The target is a bacterial DUF3892 domain-containing protein: MAVRIICINKSEGYHENPHEAVSYYGWENEMTKERGRTDRVTMVKFMKEGGSAYVTDRFEKKVYCQVKKSSRGTEFLQTTSDGRLTNNLLELLECR

The starting binder is a nanobody (VHH) of 119 residues: QVQLVESGGGLVQAGGSLRLSCAASGSLHLIVRMGWYRQAPGKQRELVATIDSRGTINYADSVKGRFTISRDNAKNTVYLQMNSLKPEDTAVYYCRHLVLQRDSLAAYWGQGTQVTVSS

Residues are numbered sequentially along each chain, without an antibody numbering scheme. All structures and binding outcomes here are computed predictions, and none comes from an experiment.

The site on the target spans the N-terminus, strands carrying Trp27, Asn29, Glu34 and Arg37, a helix carrying Lys45, Phe46 and Glu49, and the Gly50–Ser52 loop after it. The binder's CDR1 reaches Met1, Asn29, Glu34 and the helix, where its Arg33 forms a salt bridge with Glu49. CDR2 lies against the glycine loop, and CDR3 runs from the helix across Trp27 to the backbone of Arg37. Each round mutates the current lead, the best design so far, and is compared with it.

Round 1 combines D52Y in CDR2 with L100T in CDR3, and computed binding goes down sharply. The binder's Asp52 had rested against the target's Gly50, and its Leu100 against Trp27 and Phe46. The variant has no reliable pose. Crowding at the loop or loss of hydrophobic cover could each be responsible, so the starting design stays.

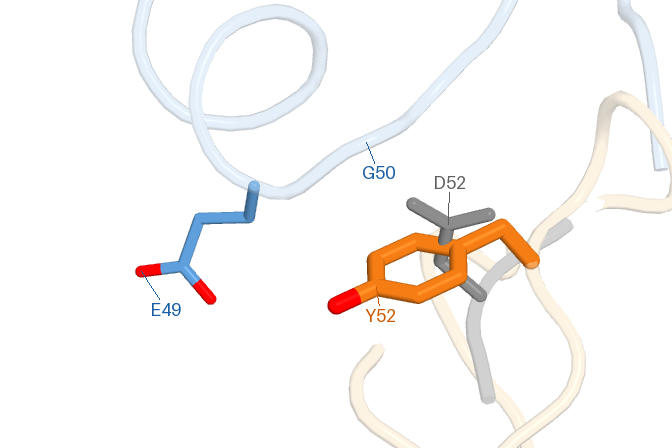
D52Y beside the target's Glu49 and Gly50, with the old side chain in gray, the new one in orange and target residues in blue. Dashes in these pictures mark polar contacts in a single prediction; the text follows the consensus of the predictions, so the two can differ.

Round 2 tries Q101N in CDR3, and predicted binding is essentially unchanged. Both amides only graze the target's Trp27 and Thr38, so shortening this side chain removes little. New contacts elsewhere, from the binder's Leu30 to Val3 and its Arg54 to the Met47 backbone, bring no net benefit. The mutation is not kept.

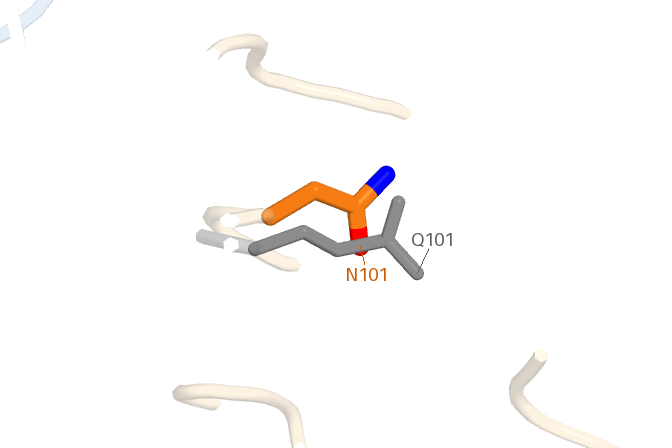
Q101N, with no target residue near enough to be drawn.

In round 3, H29Y in CDR1 is predicted to stabilize the complex. The binder's His29 had hydrogen-bonded to the target's Glu34. Tyrosine gives up that bond but lies against Glu34 and Trp27, while keeping the backbone hydrogen bond to Asn29. The broader ring may suit this surface better than histidine does. This variant becomes the current lead.

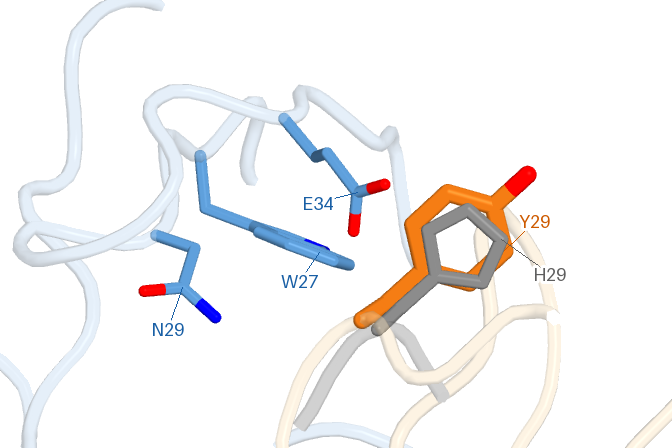
H29Y with the target's Trp27, Asn29 and Glu34.

Round 4 pairs Y29R with L105W, and the predicted effect is strongly negative. The pair removes the binder's tyrosine ring from Trp27 and Glu34 and puts a bulky indole where Leu105 met the target's Lys45 and Phe46. No dependable binding mode emerges, and the two effects cannot be separated. Both mutations are dropped.

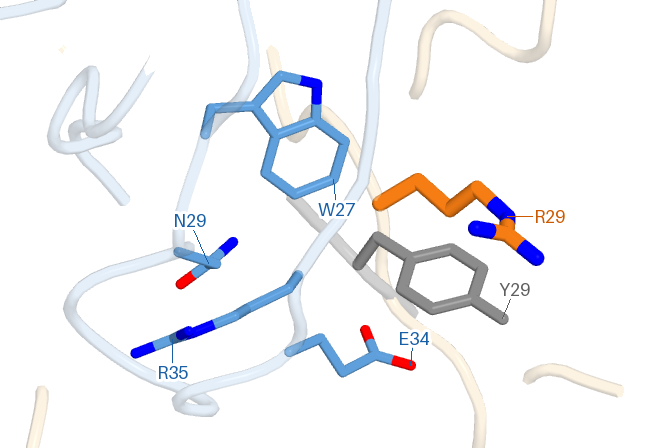
Y29R near the target's Trp27, Asn29, Glu34 and Arg35.

Round 5 tests D52Y alone, and predicted binding is greatly reduced. The binder's Tyr52 touches the target's Glu49 as well as Gly50, and its Ser53 gains a hydrogen bond to the Met1 backbone. However, its Arg54 loses the bond to the Gly51 backbone. The large ring probably disturbs the close fit of CDR2 to this loop. It could account for round 1 by itself, which leaves L100T unresolved. Asp52 stays.

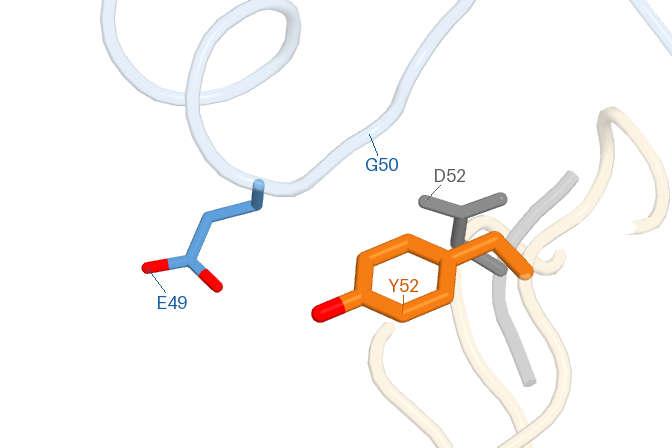
D52Y next to the target's Glu49 and Gly50.

With D52R and L105P in round 6, computed binding falls a long way, and the model cannot place the binder with confidence. Arginine adds length and reverses the charge beside the target's Gly50. Proline constrains CDR3 and removes the leucine that covered Lys45 and Phe46. Either could be harmful, and neither is kept.

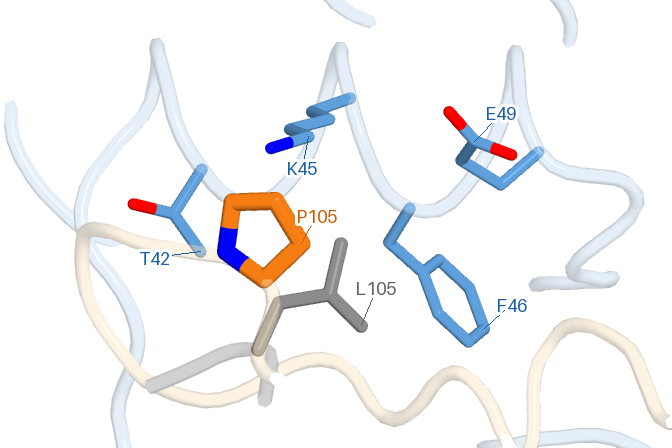
L105P, laid onto the earlier design's pose, by the target's Thr42, Lys45, Phe46 and Glu49.

Round 7 brings Y29F and R102P, which together are predicted to destabilize the complex severely. Phenylalanine keeps the ring that met the target's Trp27 and Glu34 but lacks the hydroxyl. Proline restricts CDR3 where the binder's Arg102 had a backbone hydrogen bond with the target's Arg37. Without a trustworthy pose, the contacts offer no explanation. The current lead stands.

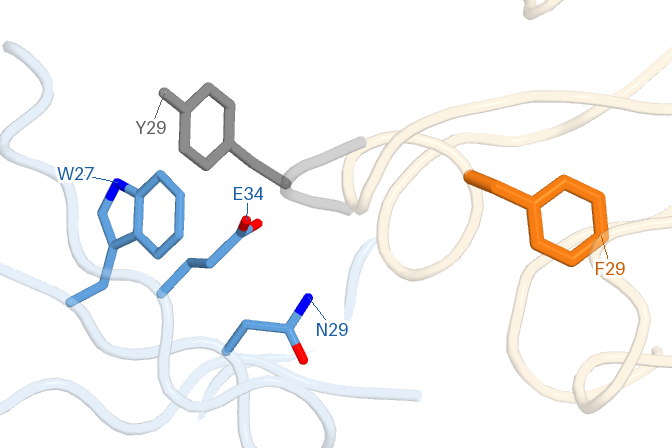
Y29F, laid onto the earlier design's pose, with the target's Trp27, Asn29 and Glu34.

Round 8 makes Y29R on its own, and computed binding goes down. The binder's Arg29 keeps the backbone bond to the target's Asn29 and forms a salt bridge with Glu34, but the ring's contacts with Trp27 and Glu34 are gone. An exposed salt bridge may not repay the cost of desolvating and ordering a long, charged side chain. Tyr29 is retained.

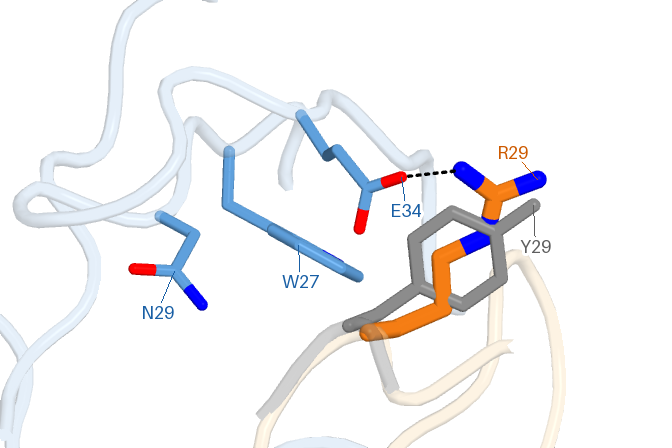
Y29R with the target's Trp27, Asn29 and Glu34.

L105I, in round 9, leaves predicted binding about where it was. The binder's isoleucine meets the target's Lys45 and Phe46 as leucine did, consistent with their similar size and hydrophobicity. CDR1 contacts also shift: Leu28 picks up Glu34, Tyr29 loses its ring contacts, and Leu30 trades Met1 for Val3. The current lead keeps Leu105.

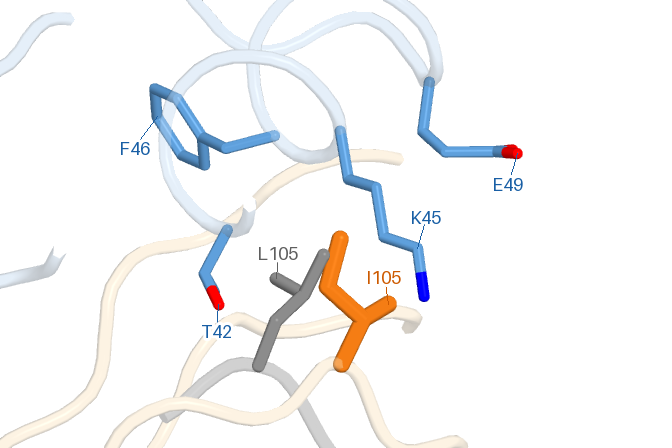
L105I among the target's Thr42, Lys45, Phe46 and Glu49.

Round 10 joins Y29R to R54T in CDR2, with a large negative predicted effect. Here the binder's Arg29 lies along the target's Trp27 and Glu34 and bonds to the Arg35 backbone. Thr54 only brushes Gly50 and loses the bond Arg54 made to the Gly51 backbone. The drop exceeds that of Y29R alone, suggesting that the shorter residue at 54 adds a cost. The pair is discarded.

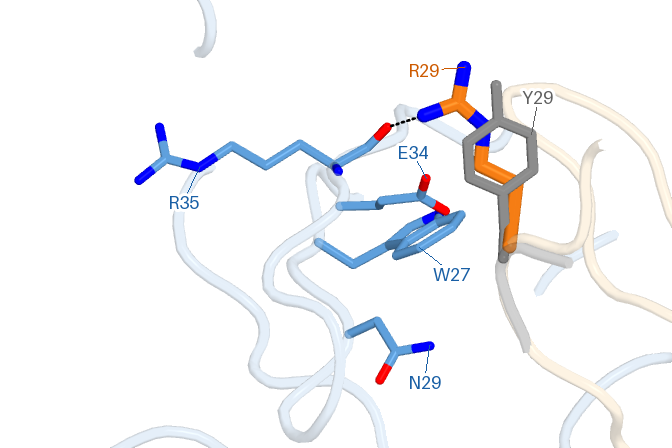
Y29R beside the target's Trp27, Asn29, Glu34 and Arg35.

In round 11, R102P comes with D103T, and predicted binding is improved. The binder's Pro102 keeps the backbone hydrogen bond with the target's Arg37 and adds one to Thr38. Thr103 stays peripheral, skimming Arg37, Thr38 and Asp39. Elsewhere, the binder's Leu100 gains Met43 and its Leu30 swaps Met1 for Ala2. Proline may hold CDR3 in a useful shape, and threonine removes a negative charge near Asp39, but neither can be credited alone. Given round 7, proline's effect seems to depend on the accompanying mutation. Both enter the current lead.

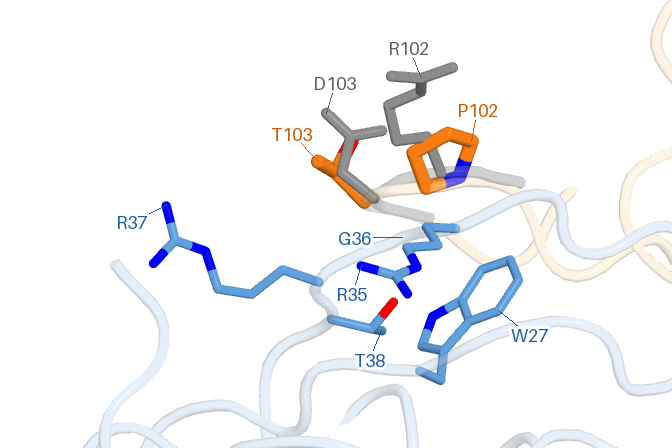
R102P and D103T near the target's Trp27 and Arg35 through Thr38.

Round 12 combines L98Y and L105I, both in CDR3, and computed binding drops steeply, leaving the pose uncertain. The binder's Leu98 had sat against the target's Glu49, and its Leu105 against Lys45 and Phe46. Since L105I was tolerated before, the bulkier Tyr98 is the likelier cause, although CDR3 has changed since that test. Both leucines stay.

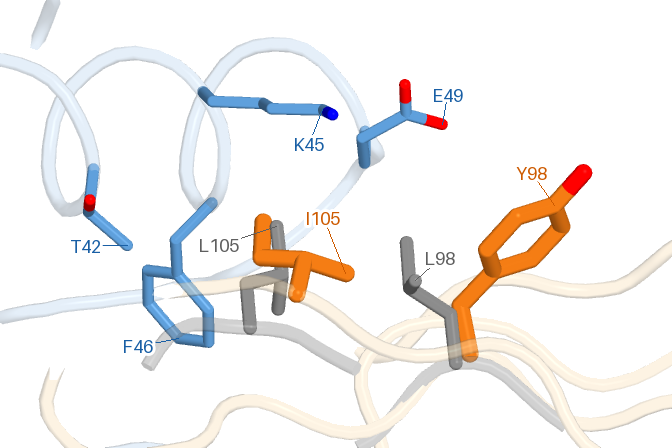
L105I and L98Y by the target's Thr42, Lys45, Phe46 and Glu49.

Round 13 repeats Q101N on the current lead, and predicted binding is much reduced. Either amide still makes only glancing contact with the target's Trp27 and Thr38. The binder's Leu100 loses Met43 and its Leu30 regains Met1, small shifts that do not explain so large a drop. A mutation that was neutral in round 2 may matter now that it sits next to a proline. Gln101 is kept.

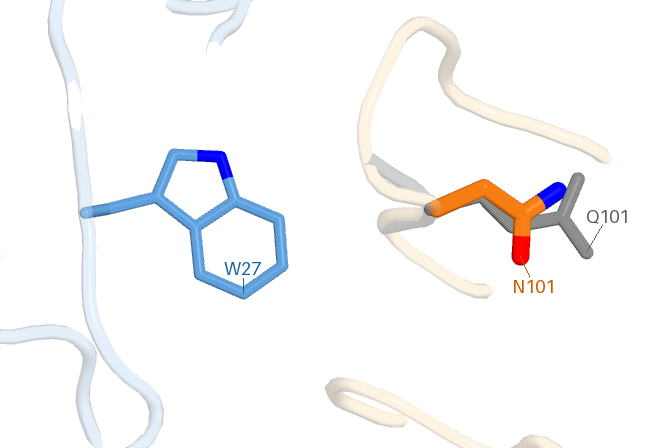
Q101N with the target's Trp27.

V32R and P102M, in round 14, are predicted to destabilize the complex greatly, and no credible pose is found. The binder's Val32 had nestled among the target's Phe46, Glu49 and Gly50, probably a tight space for arginine. Methionine also releases the backbone constraint beside the target's Arg37 and Thr38. Their separate effects are unknown, and neither is carried forward.

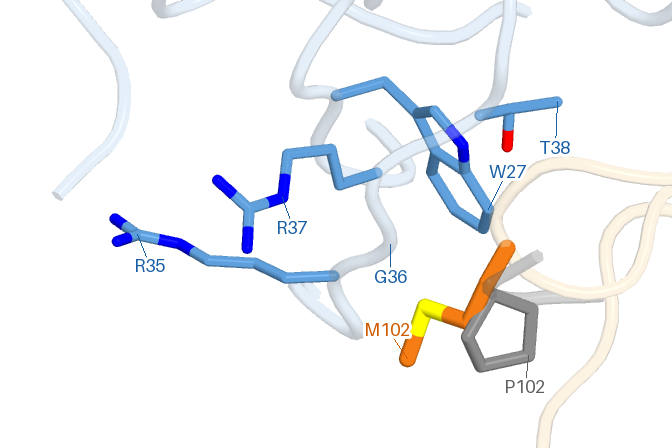
P102M, laid onto the earlier design's pose, near the target's Trp27 and Arg35 through Thr38.

Round 15 makes S53V in CDR2, and the predicted effect is negative. The binder's Ser53 had hydrogen-bonded to the backbone of the target's Gly50. Valine has no hydroxyl and leans against Met1 instead. The binder's Arg54 picks up a bond to Gly50, while its Leu100 loses Met43. A small polar side chain seems the better partner for this exposed backbone, and Ser53 remains.

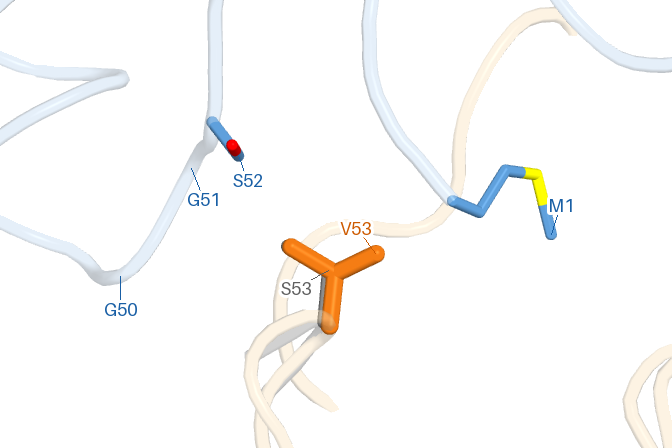
S53V with the target's Met1, Gly50, Gly51 and Ser52.

Round 16 removes a side chain with Y29G, and computed binding hardly moves. The binder's Gly29 is only in faint contact with the target's Asn29 and Glu34, while its Pro102 gains Glu34 and its Leu100 loses Met43. The ring is therefore dispensable in this design. Perhaps tyrosine's earlier advantage came partly from avoiding the polar groups of histidine and arginine. The current lead keeps Tyr29.

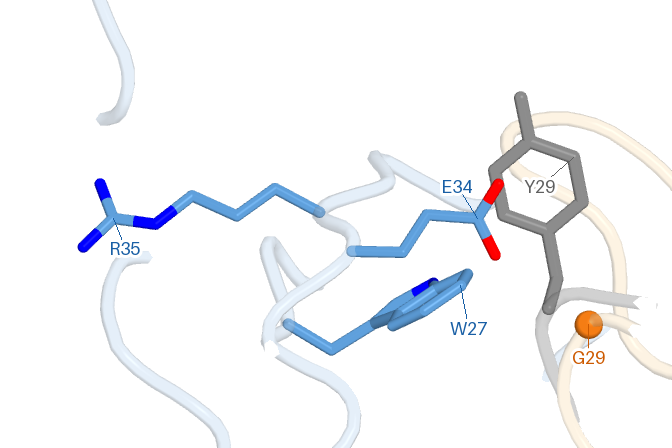
Y29G near the target's Trp27, Glu34 and Arg35.

With R54N in round 17, computed binding goes down heavily. The binder's Arg54 had stretched over the target's Gly50 to bond with the Gly51 backbone. Asparagine bonds to the Gly50 backbone but loses both original contacts, while the binder's Ser53 gains contact with Met1. As with threonine in round 10, the side chain appears too short. Arginine's charge may also suit the carbonyls at the end of the helix. Arg54 stays.

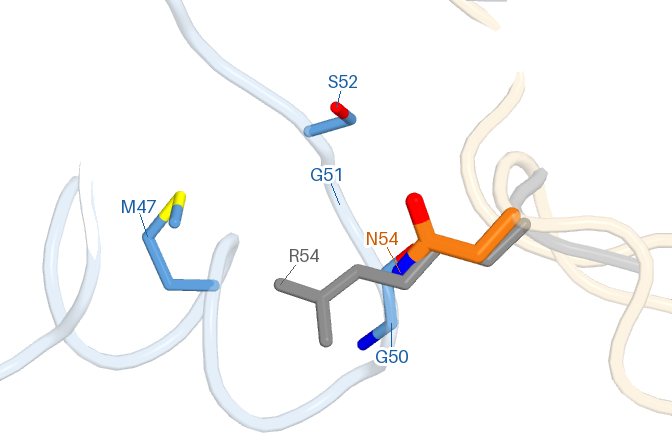
R54N with the target's Met47, Gly50, Gly51 and Ser52.

Round 18 introduces L30F in CDR1, and predicted binding is greatly improved. The binder's Leu30 had touched the target's Ala2 and Phe46. Phenylalanine keeps both and also reaches Met1, Val3 and Asn29, apparently filling a largely hydrophobic hollow that leucine only partly occupied. The gain comes even though the binder's Leu105 loses Phe46 and its Arg33 loses nonpolar contact with Glu49, while keeping the salt bridge. The mutation is kept.

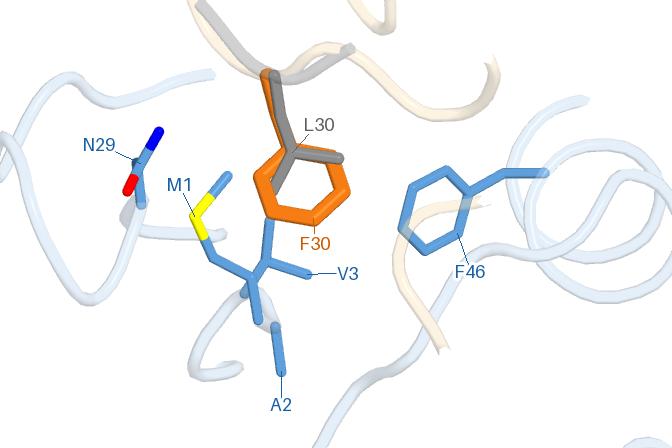
L30F among the target's Met1, Ala2, Val3, Asn29 and Phe46.

The best design overall carries H29Y, L30F, R102P and D103T. It has a confidently modelled interface and far better predicted binding than the start: QVQLVESGGGLVQAGGSLRLSCAASGSLYFIVRMGWYRQAPGKQRELVATIDSRGTINYADSVKGRFTISRDNAKNTVYLQMNSLKPEDTAVYYCRHLVLQPTSLAAYWGQGTQVTVSS

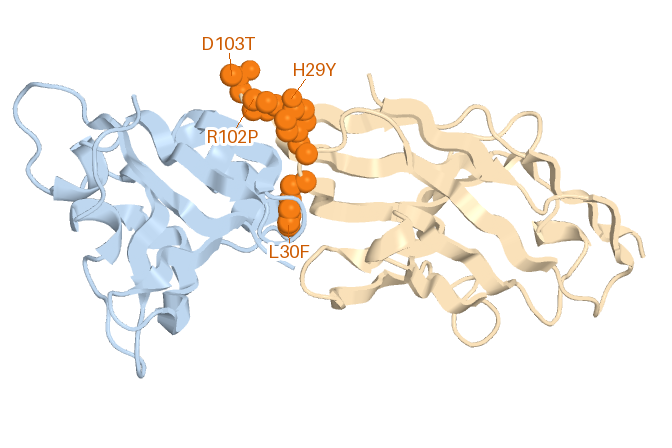
The final complex, with the target in pale blue, the binder in pale orange and the side chains that differ from the start as orange spheres.

Against this target, the predictions favor hydrophobic cover around Phe46. The clearest gain is phenylalanine at binder position 30, reaching from Phe46 to the target's N-terminus. The binder's Val32, Leu98 and Leu100 and its Leu105 (or isoleucine, in an earlier lead) line the helix, and its Arg33 pairs with Glu49. The case for keeping 32, 98 and 100 rests only on double mutants, and position 33 is untested.

At the target's Gly50–Ser52 loop, the predictions favor a compact Asp52, a hydrogen-bonding Ser53 and a long Arg54 on the binder. Along the target's Arg37 and Thr38, they favor backbone hydrogen bonds from Pro102, introduced together with Thr103 and flanked by Gln101. Binder position 29 accepts tyrosine or glycine.

The changes to avoid in the binder are tyrosine at 52, valine at 53, short side chains at 54, asparagine at 101 beside Pro102, and arginine at 29, even though it can form a salt bridge.